# Side-chain changes in a minibinder for sigma-70

The starting design is a 64-residue helical minibinder directed at an RNA polymerase sigma-70 factor from Bacteroidota.

Target: MNTHNDNDLLTRLKQSDEEAFETIFNTYYASLCLFGSQFLGDDAKAEEITQDLFVNLWSKRDSLHIDRSLRSYLFHAVKNQCLNWIQHTKVREKHAENVKERFNREWNESDYFLEVGLSEKIAASIESLPEKRREIFKLSREQGLKYQEIADQLGLSVKTVETHMGLALKQLREQLRDYKDYFIGLVIFRNI

Starting design: MEDMSEEERFLYEMLKILIKALKNPGFSPKMRKFLEKALKEVEQLIQIFLPKDRREEIMKFARQ

In silico complex, binder last:
Amino acid sequence: MNTHNDNDLLTRLKQSDEEAFETIFNTYYASLCLFGSQFLGDDAKAEEITQDLFVNLWSKRDSLHIDRSLRSYLFHAVKNQCLNWIQHTKVREKHAENVKERFNREWNESDYFLEVGLSEKIAASIESLPEKRREIFKLSREQGLKYQEIADQLGLSVKTVETHMGLALKQLREQLRDYKDYFIGLVIFRNI
Amino acid sequence: MEDMSEEERFLYEMLKILIKALKNPGFSPKMRKFLEKALKEVEQLIQIFLPKDRREEIMKFARQ
């Protein structure tokens, strides 16, 4: 599967490319809905807000001014519509202010820059492990073997297995260090 | 679950949110498909970062 480029999609969108619009929708719809639903406590309303966002994105495509990534733009738009809905509909003044304050305090715009899907990044990271280290890692994580069992099976010392696992985890943590960005809509909920 | 690292707590909270969202009849079938993909991704991260015993413990608590 080819990796898409958000800047290319945005340029094509401004040229009324319906395939670019569909790609943007399929890429971001679920994340935006989940993000909105964490705020609203109302899944159907979150989908409604998100659908309205995409209708507006298409209708205003010619005049879009996006200084940052498309992802950042979309999450800001959902944030704003959720805050407007909370302010004007069912929450008391105090409740509305608490939600807005928490949302503004905990959200950072720099967290939105992701170019590939998480599943693809996970697979690539595991494949990037050196062959022996990858074998040991998979025996531990996929087959559930204890380190002594891996050592016995591969003819290694337990200390050697421990070293390979430590290095594997270090490499995977570095390569996947931004994984939390894939779940940005849920981060605010974690702090409740 | 009182001795969770910051990483474990993050993954545990994401797991709980996704499991709860998938039980909710309010989302469309398309949204449910995306949530299932996200749940699988969280489970893959848990498998990578946590040994089997710890992974099973977290899954058990998240599904309660």

Every structure and binding verdict here comes from computation, not experiment.

The binder's first helix rests Phe10, Leu11 and Met14 around target Tyr179 and Phe183. Its second helix adds Leu45, Ile48 and Phe49 to the interface, hydrogen-bonds to target Arg141, and reaches target Ala30 through Met31 and Phe34.

Each design below changes binder residues in the parent sequence, meaning the best design so far.

## Valine in place of Ile48

Problem: Ile48, in helix 2, contacts target Ile126, Phe137 and Leu172, and its backbone hydrogen-bonds to target Arg141. Is valine an upgrade?

Solution: Yes, a predicted upgrade, and it is carried forward. Val48 gives up only Ile126. Binder Leu45 gains target Leu118, while binder Glu41 loses its hydrogen bond to target Ser119. The smaller branched side chain may let the helix settle more comfortably.

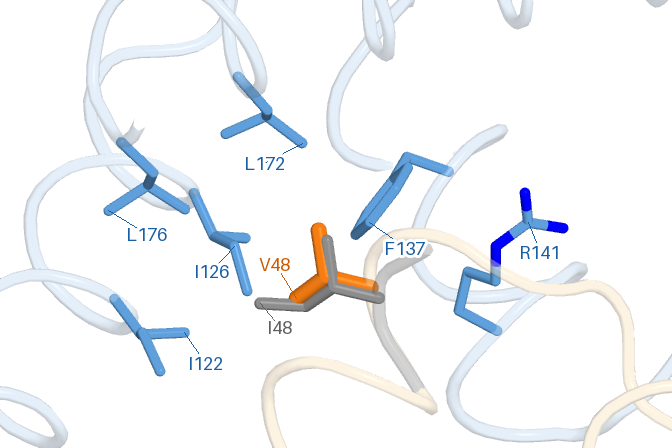
Valine (orange) in place of Ile48 (gray), with target Ile126, Phe137 and Leu172 in blue. Here and below, any dashes link polar atoms that lie close in one sampled model; the text follows the consensus of the predictions, so the two can differ.

## Glutamine in place of Phe10, tryptophan in place of Met31 and Phe49

Problem: Phe10 touches target Tyr179, Lys180, Phe183 and Val187; Met31 sits around target Ala30; Phe49 meets target Arg173, Leu176 and Tyr179. Classify binding after these changes as increased, decreased or unchanged.

Solution: Sharply decreased, by prediction. No reliable pose emerges, so contacts cannot separate the loss of Phe10's ring from possible crowding by tryptophan.

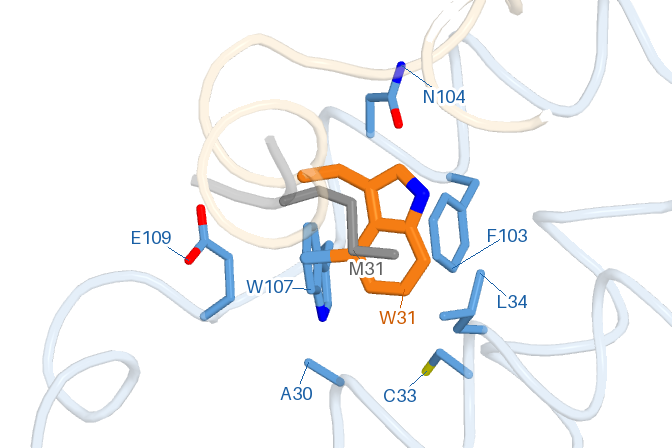
Tryptophan in place of Met31, with target Ala30, Leu34 and Trp107.

## Tyrosine in place of Leu18, aspartate in place of Phe49, isoleucine in place of Leu50

Problem: Leu18, in helix 1, touches target Leu186. Phe49 lies against target Leu176 and Tyr179, and loop residue Leu50 bonds through its backbone to target Arg141. Predict the consequence for engagement.

Solution: Probably much weaker engagement, with no dependable pose. Charged aspartate on a largely nonpolar patch is a plausible cause, though it is not isolated.

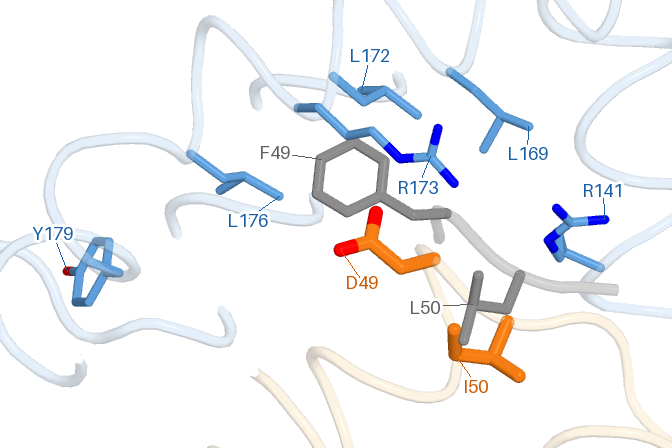
Aspartate in place of Phe49 and isoleucine in place of Leu50, with target Arg141, Leu176 and Tyr179.

## Threonine in place of Phe34

Problem: Phe34, in helix 2, covers target Phe25, Asn26, Tyr29 and Ala30. Would the binder bind better or worse with threonine?

Solution: Neither; predicted binding is similar, and the parent sequence stays. Thr34 only grazes Ala30, suggesting that the ring's contacts here contribute little.

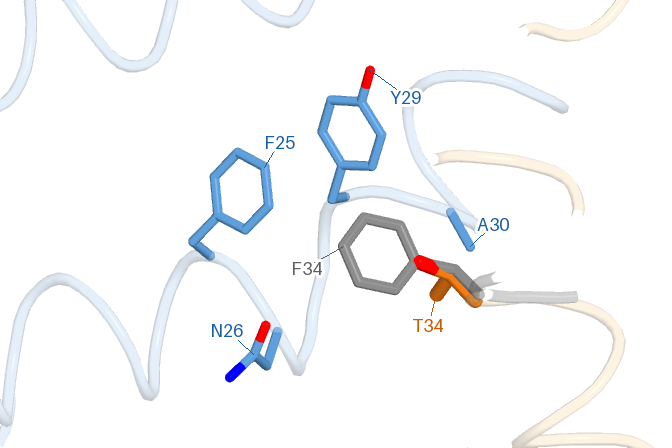
Threonine in place of Phe34, with target Phe25, Tyr29 and Ala30.

## Glutamine in place of Asn24, methionine in place of Val42, lysine in place of Phe49

Problem: Loop residue Asn24 brushes target Asp43. In helix 2, Val42 touches target Phe183, and Phe49 target Arg173, Leu176 and Tyr179. True or false: these changes alter binding very little.

Solution: True, as modelled, and none is kept. In a shifted pose, Gln24 makes no lasting contact, Met42 retains Phe183, and Lys49 retains Tyr179. Lysine's long hydrocarbon stem may partly replace the ring, or the other changes may compensate.

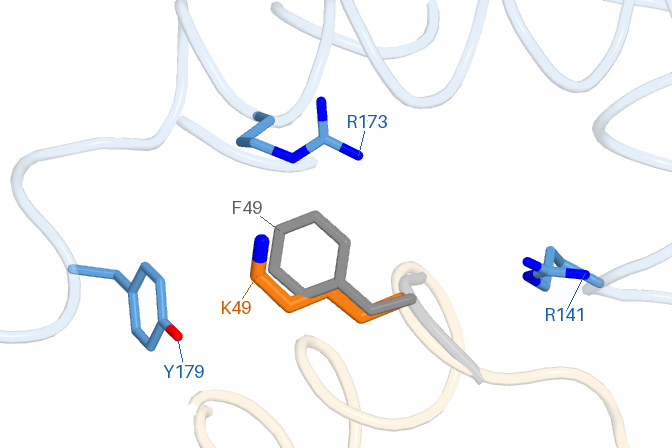
Lysine in place of Phe49, with target Arg173 and Tyr179 and the old binder overlaid on the new pose.

## Asparagine in place of Phe49

Problem: Phe49 ends helix 2 against target Arg173, Leu176 and Tyr179. Is asparagine an upgrade?

Solution: No, a large predicted downgrade, and the binder cannot be placed with confidence. A short polar side chain probably lacks the nonpolar reach of phenylalanine or even lysine.

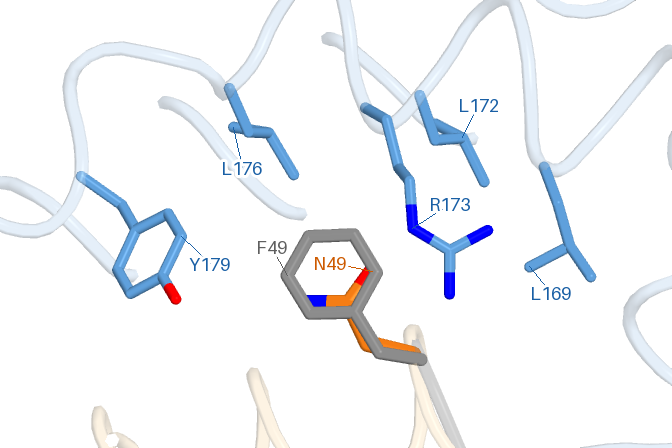
Asparagine in place of Phe49, overlaid on the earlier pose, with target Arg173, Leu176 and Tyr179.

## Aspartate in place of Lys30, methionine in place of Phe49, histidine in place of Lys52

Problem: Lys30, in helix 2, touches target Phe25; Phe49 spans target Arg173, Leu176 and Tyr179; Lys52, in helix 3, touches target Gly144. Is binding increased, decreased or unchanged?

Solution: Greatly decreased, in the prediction. Asp30 and His52 have no steady partners, and Met49 keeps only Arg173. Losing Tyr179, which lysine retained, may matter, but any of the changes could contribute.

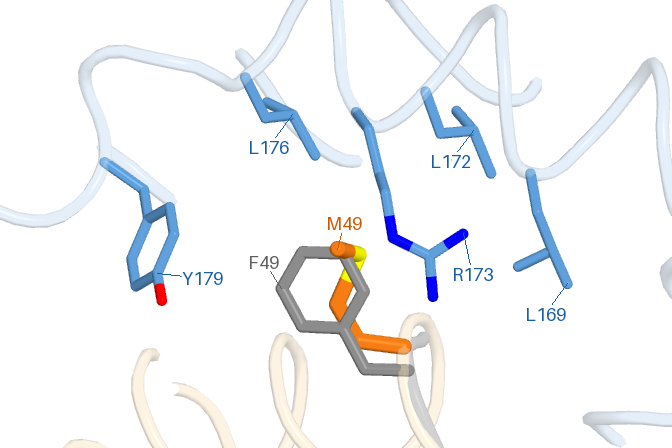
Methionine in place of Phe49, with target Arg173, Leu176 and Tyr179.

## Methionine in place of Glu41

Problem: Glu41, in helix 2, leans on target Leu118. Predict the consequence of methionine for engagement.

Solution: Probably no change, so Glu41 stays. Met41 touches target Leu114 as well as Leu118, but the pose moves and binder Met14 leaves target Leu186. Gains and losses may cancel.

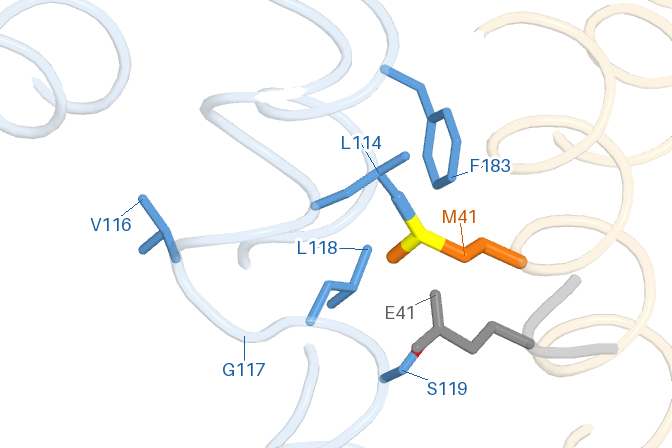
Methionine in place of Glu41, with target Leu114 and Leu118.

## Phenylalanine in place of Ile17, lysine in place of Ser28, histidine in place of Glu41

Problem: Ile17, in helix 1, contacts target Phe189 and Arg190; loop residue Ser28 hydrogen-bonds to target Glu47; Glu41 touches target Leu118. Would binding be better or worse?

Solution: Neither; it is expected to be similar, and the parent sequence stands. As the binder shifts, Phe17 adds target Leu186, Lys28 trades Glu47 for target Glu106, and His41 adds target Phe183 and a hydrogen bond to target Ser119. These gains perhaps just offset the lost bonds.

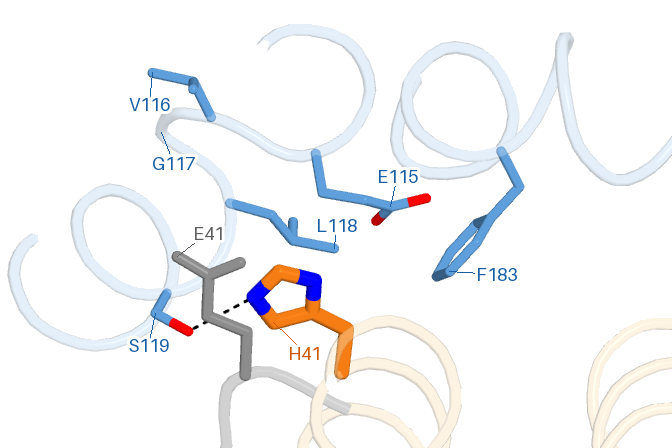
Histidine in place of Glu41, with target Leu118, Ser119 and Phe183.

## Tryptophan in place of Glu7, aspartate in place of Phe10, valine in place of Met31

Problem: Glu7, in helix 1, forms a salt bridge with target Arg173. Phe10 sits around target Phe183, and Met31 around target Ala30. True or false: binding changes very little.

Solution: True, by prediction; nothing is adopted. In an altered pose, Trp7 lies on target Arg173, Leu176 and Lys180, and Asp10 forms salt bridges with target Lys180 and Arg190. Val31 keeps Ala30 but loses target Cys33 and Leu34. Positions 7 and 10 seem to swap packing and charge-pairing roles.

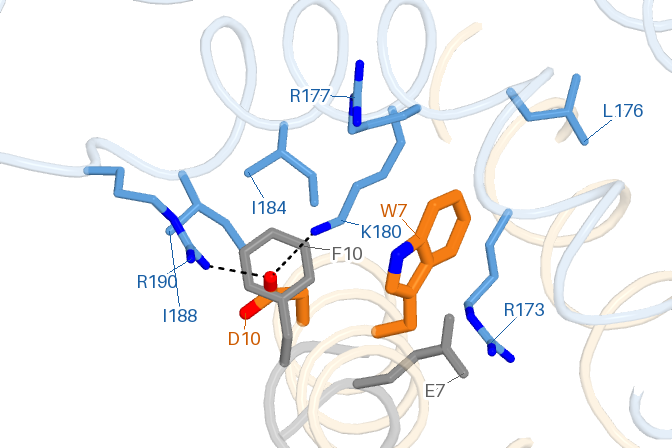
Tryptophan in place of Glu7 and aspartate in place of Phe10, with target Arg173, Lys180 and Arg190.

## Phenylalanine in place of Leu45

Problem: Leu45, in helix 2, nestles among target Leu118, Ile122, Tyr179 and Phe183. Is phenylalanine an upgrade?

Solution: No, a predicted downgrade. Phe45 gains target Leu176 but loses Leu118 and Phe183, and binder Phe49 leaves Tyr179. The rigid ring probably fits this hydrophobic site poorly and displaces its neighbor.

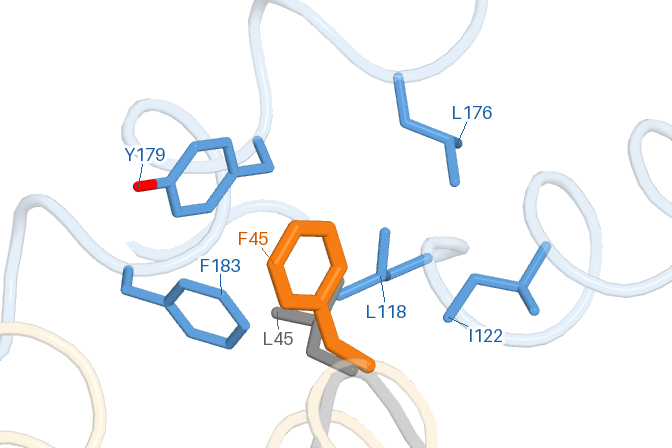
Phenylalanine in place of Leu45, with target Ile122, Leu176 and Tyr179.

## Serine in place of Ile17, lysine in place of Glu41, alanine in place of Leu50

Problem: Ile17 touches target Phe189 and Arg190, Glu41 meets target Leu118, and Leu50's backbone bonds to target Arg141. Classify binding as increased, decreased or unchanged.

Solution: Decreased, as computed. Ser17 hydrogen-bonds to Arg190, Lys41 to target Leu114's backbone, and Ala50 keeps its bond. However, the pose moves and binder Gln47 loses its packing and hydrogen bonds with Arg141. That may explain the decline, though no single change can be blamed.

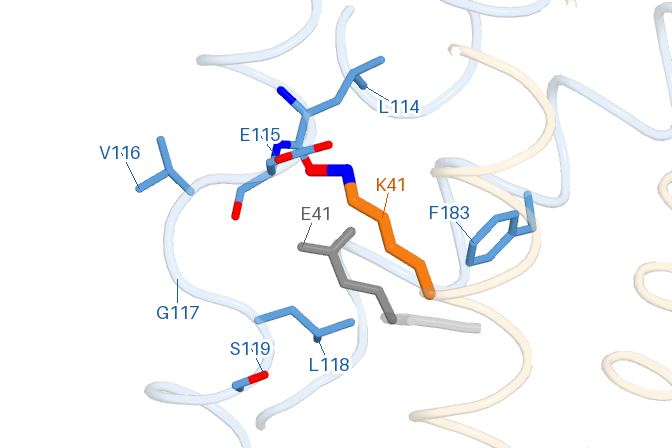
Lysine in place of Glu41, with target Leu114, Leu118 and Phe183.

## Arginine in place of Met14, lysine in place of Leu18, methionine in place of Leu50

Problem: Met14 touches target Phe183 and Leu186, Leu18 shares Leu186, and Leu50's backbone bonds to target Arg141. Predict the consequence for engagement.

Solution: Probably weaker engagement. The binder shifts: Arg14 forms a salt bridge with target Asp111, Lys18 skims that area, and Met50 merely brushes Arg141. Binder Phe49 also loses target Tyr179. Together, the new charges may draw helix 1 off its hydrophobic seat.

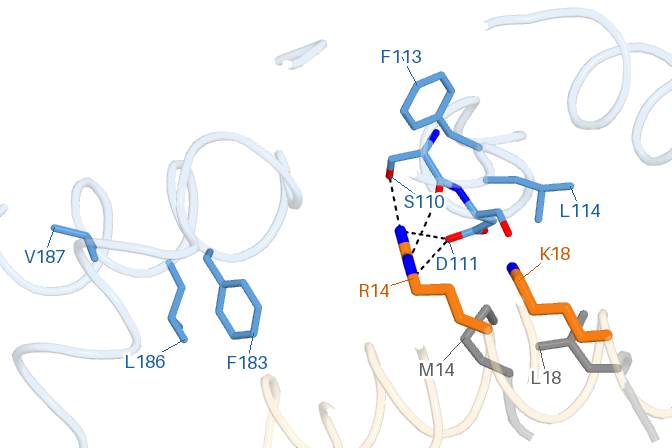
Arginine in place of Met14 and lysine in place of Leu18, with target Asp111, Phe183 and Leu186.

## Phenylalanine in place of Leu18

Problem: Leu18 rests on target Leu186. Would the binder bind better or worse with phenylalanine?

Solution: Better, by prediction, and Phe18 joins the parent sequence. It meets target Phe183 in a shifted pose, where binder Phe34 reaches Leu186 and binder Glu41 hydrogen-bonds to target Tyr182. Aromatic packing probably helps; the earlier tyrosine came with Asp49, which could have masked any benefit.

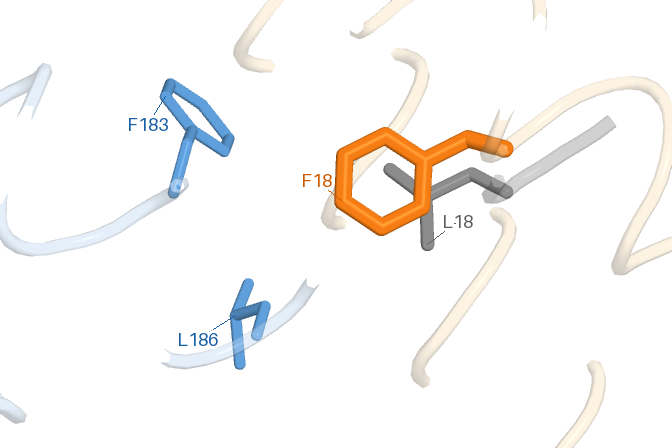
Phenylalanine in place of Leu18, with target Phe183 and Leu186.

## Valine in place of Glu13, arginine in place of Lys16 and Lys23

Problem: These helix 1 residues make no lasting target contact in the parent sequence. True or false: changing them alters binding very little.

Solution: False; predicted binding improves, and all are kept. The pose shifts and Val13 touches target Ser31 and Phe75, while neither arginine finds a steady partner. A new nonpolar contact is a likely reason, although valine is not tested alone.

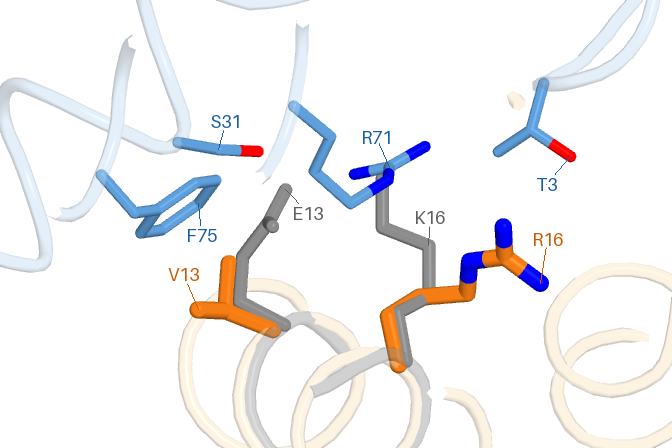
Valine in place of Glu13 and arginine in place of Lys16, with target Ser31 and Phe75 and the old binder overlaid on the new pose.

## What this target wants

The best design carries Val13, Arg16, Phe18, Arg23 and Val48, and is predicted to bind far better than the start, with a confidently modelled interface.

Final design: MEDMSEEERFLYVMLRIFIKALRNPGFSPKMRKFLEKALKEVEQLIQVFLPKDRREEIMKFARQ

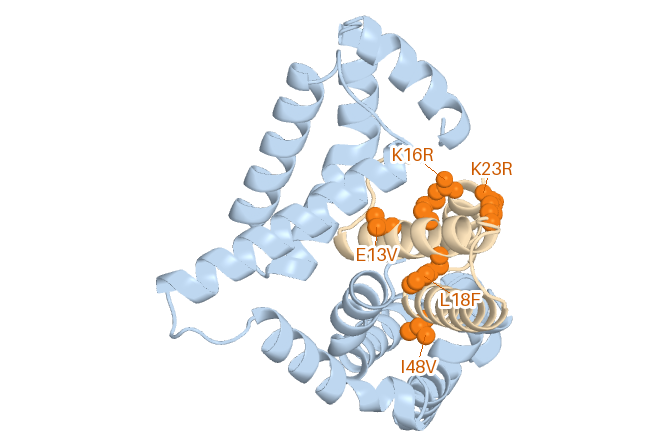
The final complex, with the target pale blue, the binder pale orange and changed side chains as orange spheres.

The predictions favor a hydrophobic face: binder Phe10, Met14, Phe18 and Val42 around target Phe183, leucine at 45, compact valine at 48, and phenylalanine at 49 reaching target Tyr179. They also favor keeping the backbone hydrogen bonds from binder residues 47 to 50 to target Arg141, and possibly a small nonpolar residue at 13. Binder positions 34 and 41 appear more tolerant, at least in the earlier pose.

They disfavor a short polar residue at 49 and an aromatic ring at 45. Less certainly, they argue against positive charges at 14 and 18, and against combinations that pull binder Gln47 away from target Arg141.